Designing a nanobody against 5-hydroxyisourate hydrolase

A phenylalanine on a strand, with an isoleucine beside it and a glutamate and several glutamines nearby, marks this site on 5-hydroxyisourate hydrolase from Alphaproteobacteria. Every complex here is modelled, so structures and binding outcomes alike are predictions, not measurements.

Target: MGKLTTHVLDVAKGLPAAGLRLELFSLSEDNKTFITNQTTNKDGRCEQPLAQGDQFPKGIYQIEFNVGDYFKSGSAKLPGFLGIVPVQFFVENVEENYHVPLIVSPYSYSTYRGS

Starting nanobody: EVQLVESGGGLVQPGGSLRLSCAASGRTFRTNVMAWFRQAPGQEREFVAGIYLYNDKPLYADSVRGRFTNSRDNSKNTLYLQMNSLRAEDTAVYYCAAGRASVNSDTVKPSDIDYWGQGTLVTVSS

Numbering runs sequentially along each chain, not by an antibody scheme. Swaps always refer to the nanobody, and each mutant is compared with the reference, the best design up to that point.

Problem 1. In the starting design, Tyr54 of CDR2 touches target Thr33 and Ile35 and hydrogen-bonds to Gln55. In CDR3, Ser102 grazes target Gln48, Val103 contacts Ile35, Thr36 and Gln55, and Asn104 hydrogen-bonds to Gln48, Gln52 and the Pro49 backbone. How does Y54F+S102N+V103I+N104L fare?

Solution. It is a better predicted binder and becomes the reference. Phe54 loses the hydrogen bonds, but Asn102 gains one to target Gln48, Ile103 reaches Ala51, and Leu104 rests against Pro49, Ala51 and Gln52. Added nonpolar contact may outweigh the lost bonds, though no swap can be credited alone.

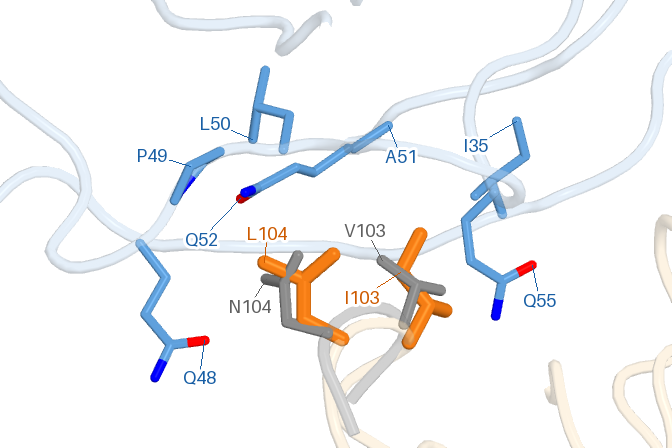
V103I+N104L near target Pro49, Ala51 and Gln52, with old side chains gray, new ones orange and target residues blue. Each close-up shows one of several predicted models, with close polar atoms joined by dashes; the text counts only contacts that most of the models share.

Problem 2. In CDR3, Arg100 lies against target Phe34, Asn102 bonds to Gln48, and Ile103 and Leu104 flank Ala51. What follows from R100L+N102R+I103R+L104E?

Solution. The mutant scores far below the reference, and no reliable complex emerges. Charges facing a small nonpolar patch are a plausible cause, among several.

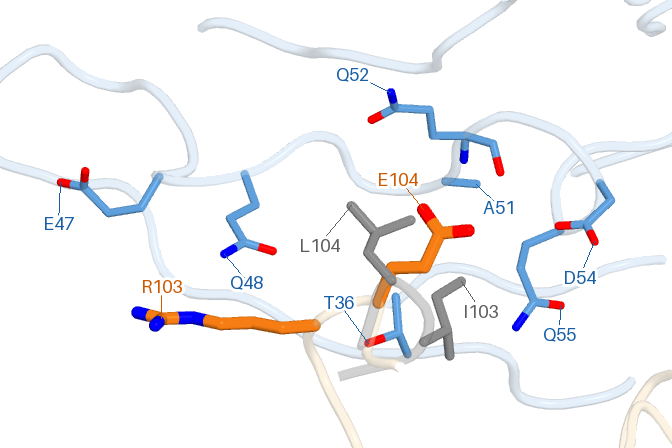
I103R+L104E overlaid on the reference pose, near target Gln48, Ala51 and Gln55.

Problem 3. Arg30 of CDR1 contacts target Phe25 and Phe34 and forms a salt bridge with Glu23. What does R30G do?

Solution. It is predicted to weaken binding greatly, leaving the nanobody's placement uncertain. Glycine probably forfeits both the charge pairing and the contact with the rings.

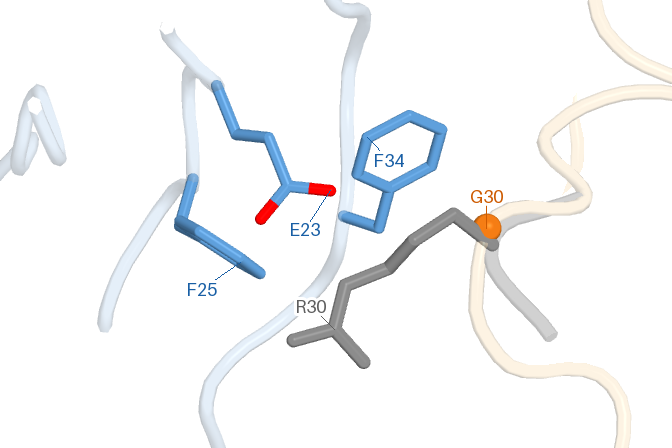
R30G overlaid on the reference pose, beside target Glu23, Phe25 and Phe34.

Problem 4. Lys57 of CDR2 forms a salt bridge with target Asp54, while Arg100 leans on target Phe34. How does K57N+R100Y compare?

Solution. By the model, it is much less likely to bind, and its pose is unreliable. Asparagine cannot form the salt bridge, and tyrosine may fit poorly beside Phe34; either could be responsible.

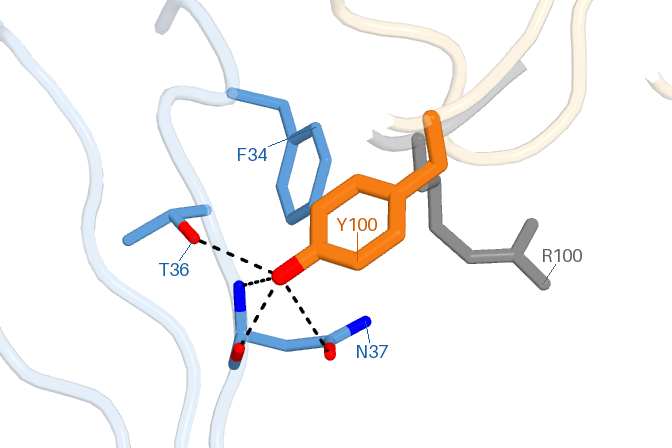
R100Y near target Phe34, Thr36 and Asn37.

Problem 5. Asn32 of CDR1 touches target Phe34 and hydrogen-bonds to the Ile35 backbone. Tyr52 and Asn55 of CDR2 meet target Gln55, and Leu104 covers target Pro49, Ala51 and Gln52. What about N32L+Y52R+N55G+L104F?

Solution. The calculation strongly disfavors it and settles on no convincing arrangement. Leu32 and Gly55 cannot make side-chain hydrogen bonds, which may matter, but all three loops change at once.

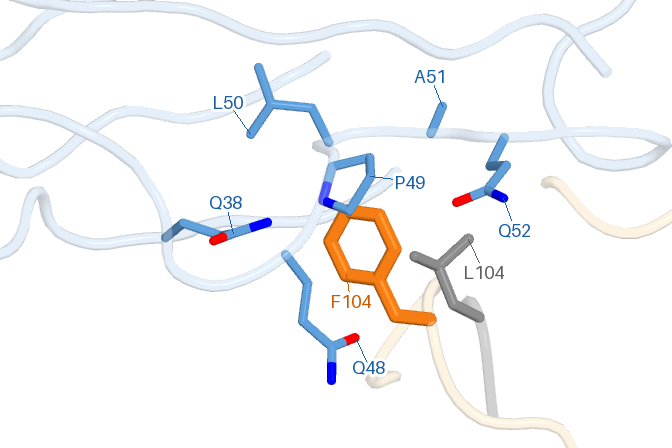
L104F overlaid on the reference pose, near target Pro49, Ala51 and Gln52.

Problem 6. Arg30 pairs with target Glu23 alongside two target phenylalanines. How does R30W fare?

Solution. This is a far poorer predicted binder, with no dependable pose. Tryptophan offers a broad aromatic face but no charge, suggesting that bulk cannot replace the salt bridge.

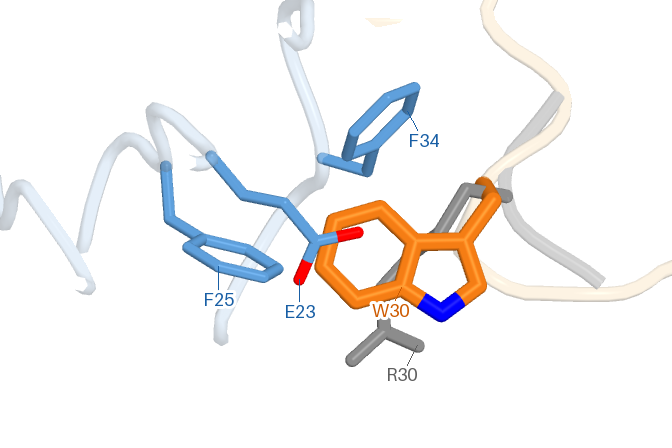
R30W overlaid on the reference pose, beside target Glu23, Phe25 and Phe34.

Problem 7. Thr31 of CDR1 only brushes target Phe34, and Leu104 sits on target Pro49, Ala51 and Gln52. What is the effect of T31I+L104Q?

Solution. The mutant scores below the reference. Ile31 remains peripheral, while Gln104 hydrogen-bonds to target Gln52 and the Pro49 backbone but leaves Ala51. Arg30 loses target Phe25, Arg100 loses Phe34, and Asn55 loses its bond to Gln55. The new polar contacts apparently fail to repay these losses.

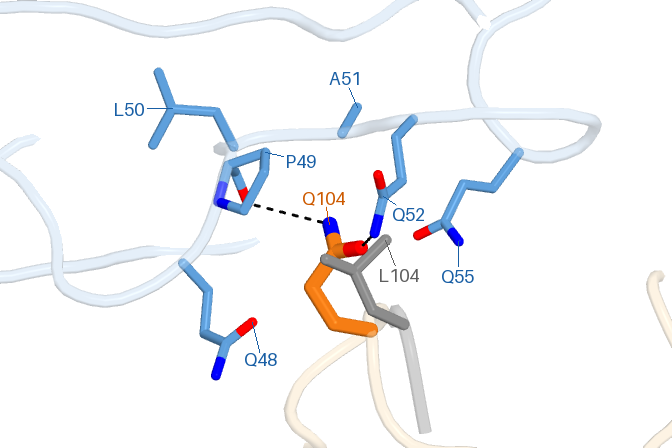
L104Q near target Gln48, Pro49, Ala51 and Gln52.

Problem 8. Phe54 rests on target Ile35 and Gln55, and Leu104 on the stretch around target Ala51. What happens with F54I+L104A?

Solution. Predicted binding weakens sharply, and the docking is uncertain. Both side chains stay nonpolar but shrink, perhaps leaving gaps at two parts of the interface.

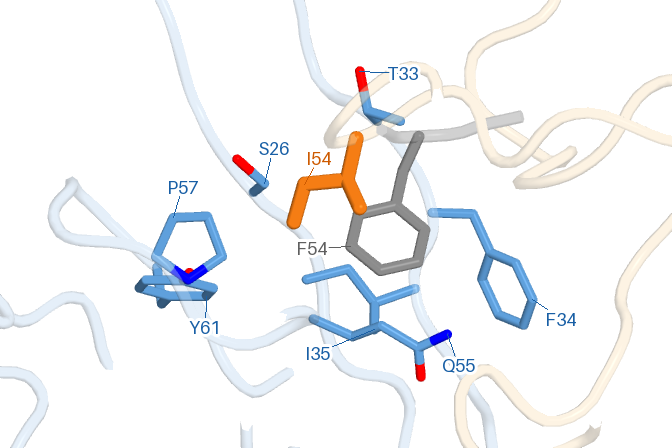
F54I near target Thr33, Ile35 and Gln55.

Problem 9. Ile103 touches target Ala51, and its backbone hydrogen-bonds to target Gln55. How does I103M compare?

Solution. It is strongly disfavored by the calculation, which yields no trustworthy complex. Methionine is also hydrophobic but is unbranched and more flexible, so shape probably matters here.

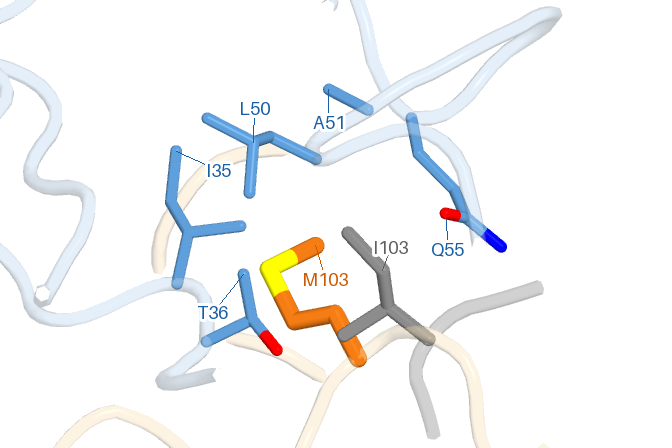
I103M near target Ile35, Ala51 and Gln55.

Problem 10. Phe54 contacts target Ile35 and Gln55, and Arg100 contacts target Phe34. What does F54Y+R100K do?

Solution. It is predicted to strengthen binding, and this mutant becomes the reference. The restored Tyr54 touches target Thr33 and Ile35 and hydrogen-bonds to both the side chain and backbone of Gln55. Lys100 keeps target Phe34 and adds a hydrogen bond to Asn37, while Leu104 gains Gln48. Each swap adds polar bonding while retaining packing, so either may contribute.

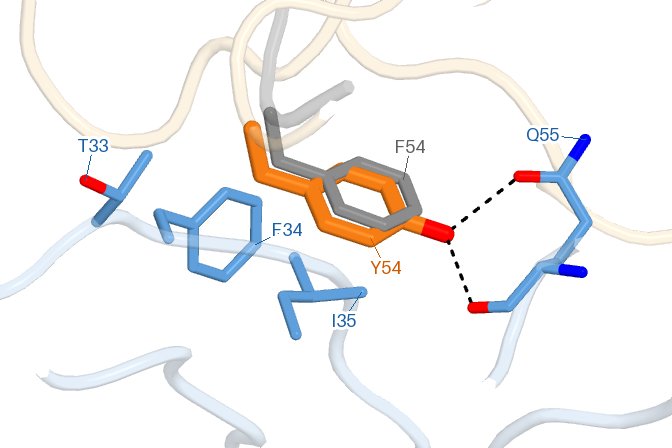
F54Y near target Thr33, Ile35 and Gln55.

Problem 11. Tyr52 now just skims target Gln55, Lys100 engages target Phe34 and Asn37, and Ala101 and Ser111 of CDR3 make no lasting contact. How does Y52R+K100R+A101P+S111E fare?

Solution. It is a poorer predicted binder. Arg52, Pro101 and Glu111 have no steady hold on the target, and Arg100 keeps only Phe34. Tyr54 and Asn55 each lose a hydrogen bond to target Gln55, and Leu104 leaves Pro49. The thinner bonding network may explain the drop.

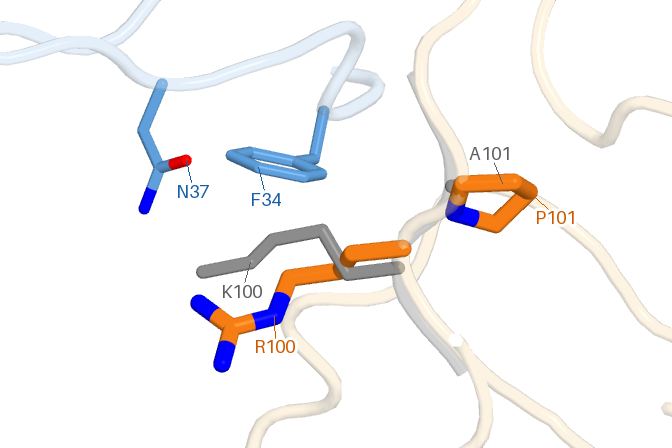
K100R+A101P near target Phe34 and Asn37.

Problem 12. In the present reference, Ile103 lies against target Ile35 and Ala51. What follows from I103E?

Solution. The mutant is far less likely to bind, by the model, and has no credible pose. Burying a carboxylate against two nonpolar side chains would be expected to be costly.

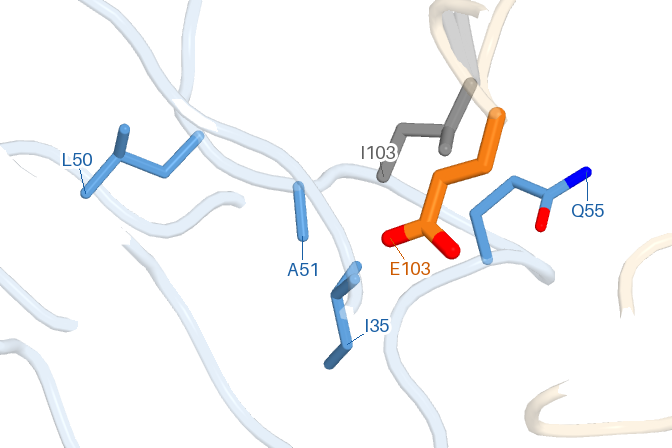
I103E overlaid on the reference pose, near target Ile35, Ala51 and Gln55.

Problem 13. Asn32 hydrogen-bonds to the backbone of target Ile35, and Asn102 to target Gln48. What about N32D+N102S?

Solution. It scores far below the reference, with the binding mode unresolved. Aspartate resembles asparagine in shape but adds a charge and cannot normally donate a hydrogen bond. That could disrupt the backbone contact, although the shorter Ser102 may share the blame.

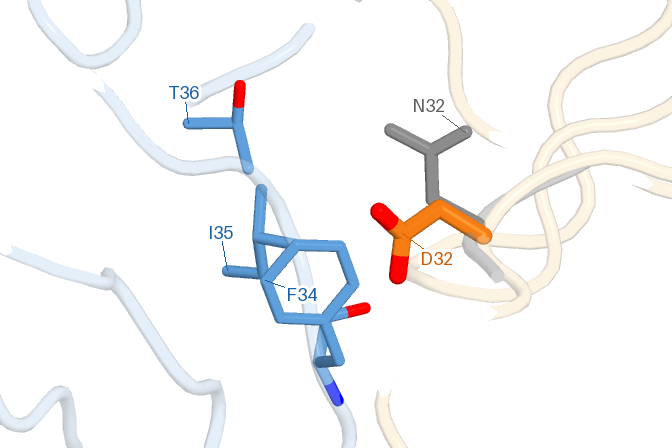
N32D overlaid on the reference pose, beside target Phe34, Ile35 and Thr36.

Problem 14. Arg30 contacts target Phe34 and holds its salt bridge to Glu23. How does R30V compare?

Solution. The calculation disfavors it heavily and cannot place it with confidence. Like glycine and tryptophan, valine lacks a positive charge, so the salt bridge is the likeliest common loss.

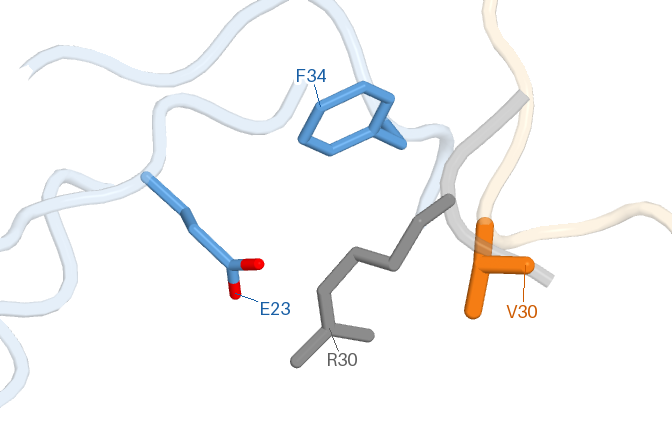
R30V beside target Glu23 and Phe34.

Problem 15. Tyr52 makes only glancing contact with target Gln55. What does Y52W do?

Solution. This mutant scores above the reference and replaces it. Trp52 settles against target Gln55, although Leu104 loses Pro49. The gain belongs to this single swap, probably because the larger ring reaches a glutamine that tyrosine scarcely meets.

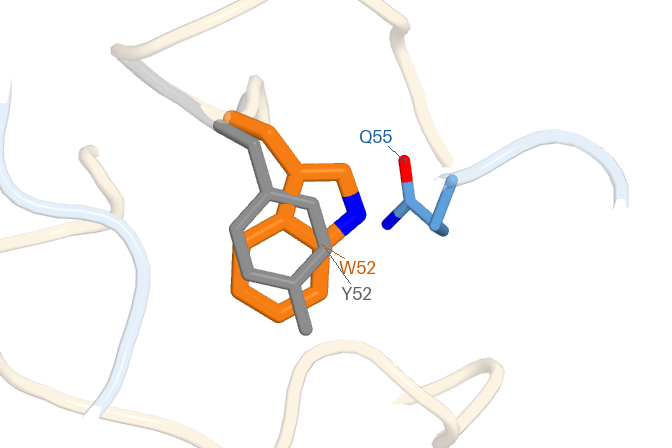
Y52W beside target Gln55.

Problem 16. Lys57 pairs with target Asp54, Lys100 bonds to target Asn37, Ala101 has no regular partner, and Asn102 bonds to target Gln48. How does K57Y+K100R+A101S+N102S fare?

Solution. It is a much poorer predicted binder. Tyr57 contacts target Asp54 and Gln55 without a salt bridge, Arg100 misses Asn37, and Tyr54 loses Thr33. Ser101 grazes target Thr36, and Ser102 still bonds to Gln48. The two lysines' lost interactions are plausible causes, but neither is isolated.

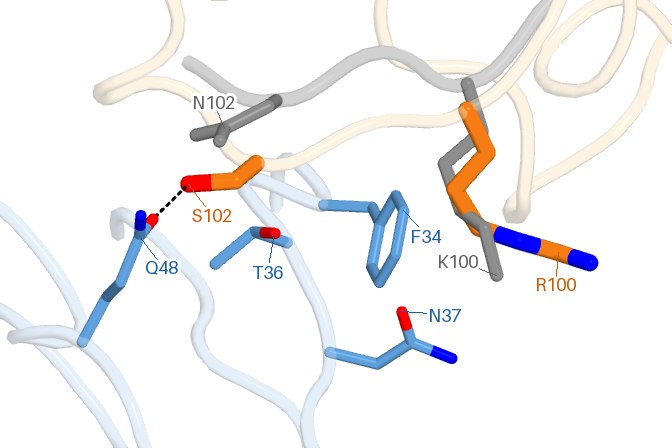
K100R+N102S near target Phe34, Asn37 and Gln48.

Problem 17. Ile103 spans target Ile35 and Ala51, with its backbone bonded to target Gln55. What is the effect of I103V?

Solution. It is predicted to weaken binding greatly. Val103 retains only target Ile35, and both its backbone bond and the Asn55 bond to target Gln55 disappear. One carbon fewer seems to loosen the local fit. With the methionine and glutamate results, this points to a need for isoleucine's particular size and shape.

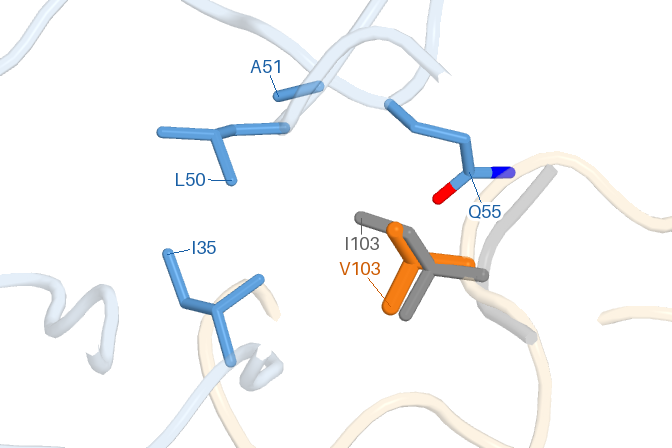
I103V near target Ile35, Ala51 and Gln55.

The best design overall is the mutant from Problem 15, which carries Y52W+R100K+S102N+V103I+N104L relative to the start. It is a far better predicted binder than the starting nanobody, and its interface is modelled with confidence.

Final nanobody: EVQLVESGGGLVQPGGSLRLSCAASGRTFRTNVMAWFRQAPGQEREFVAGIWLYNDKPLYADSVRGRFTNSRDNSKNTLYLQMNSLRAEDTAVYYCAAGKANILSDTVKPSDIDYWGQGTLVTVSS

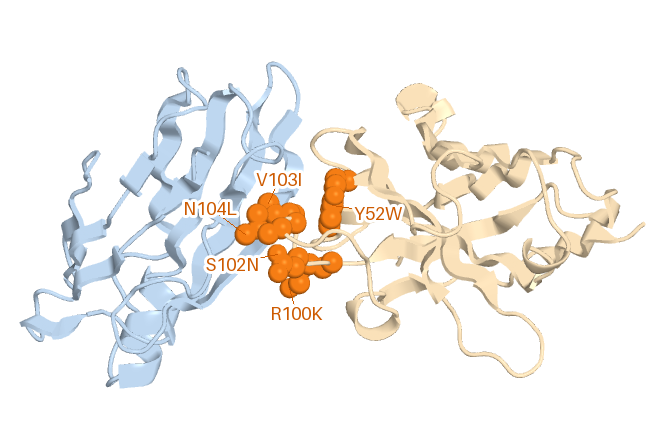
The whole final complex, with the target pale blue, the nanobody pale orange and side chains that differ from the start as orange spheres.

The predictions favor a binder that combines close packing with well-placed charges and hydrogen bonds. Single swaps give the firmest guidance: arginine at nanobody position 30 to pair with target Glu23 beside Phe25 and Phe34, isoleucine at 103 to span target Ile35 and Ala51, and tryptophan at 52 to lie against target Gln55.

Combined swaps support the rest less directly. They favor asparagine at 32 for the target Ile35 backbone, tyrosine at 54 and asparagine at 55 to bond with target Gln55, and lysines at 57 and 100 for target Asp54 and Asn37. Asparagine at 102 reaches target Gln48, and leucine at 104 covers target Ala51 and Gln52. The predictions argue against removing the positive charge at 30, changing the shape or charge at 103, and trading away these hydrogen bonds and salt bridges for bulk alone.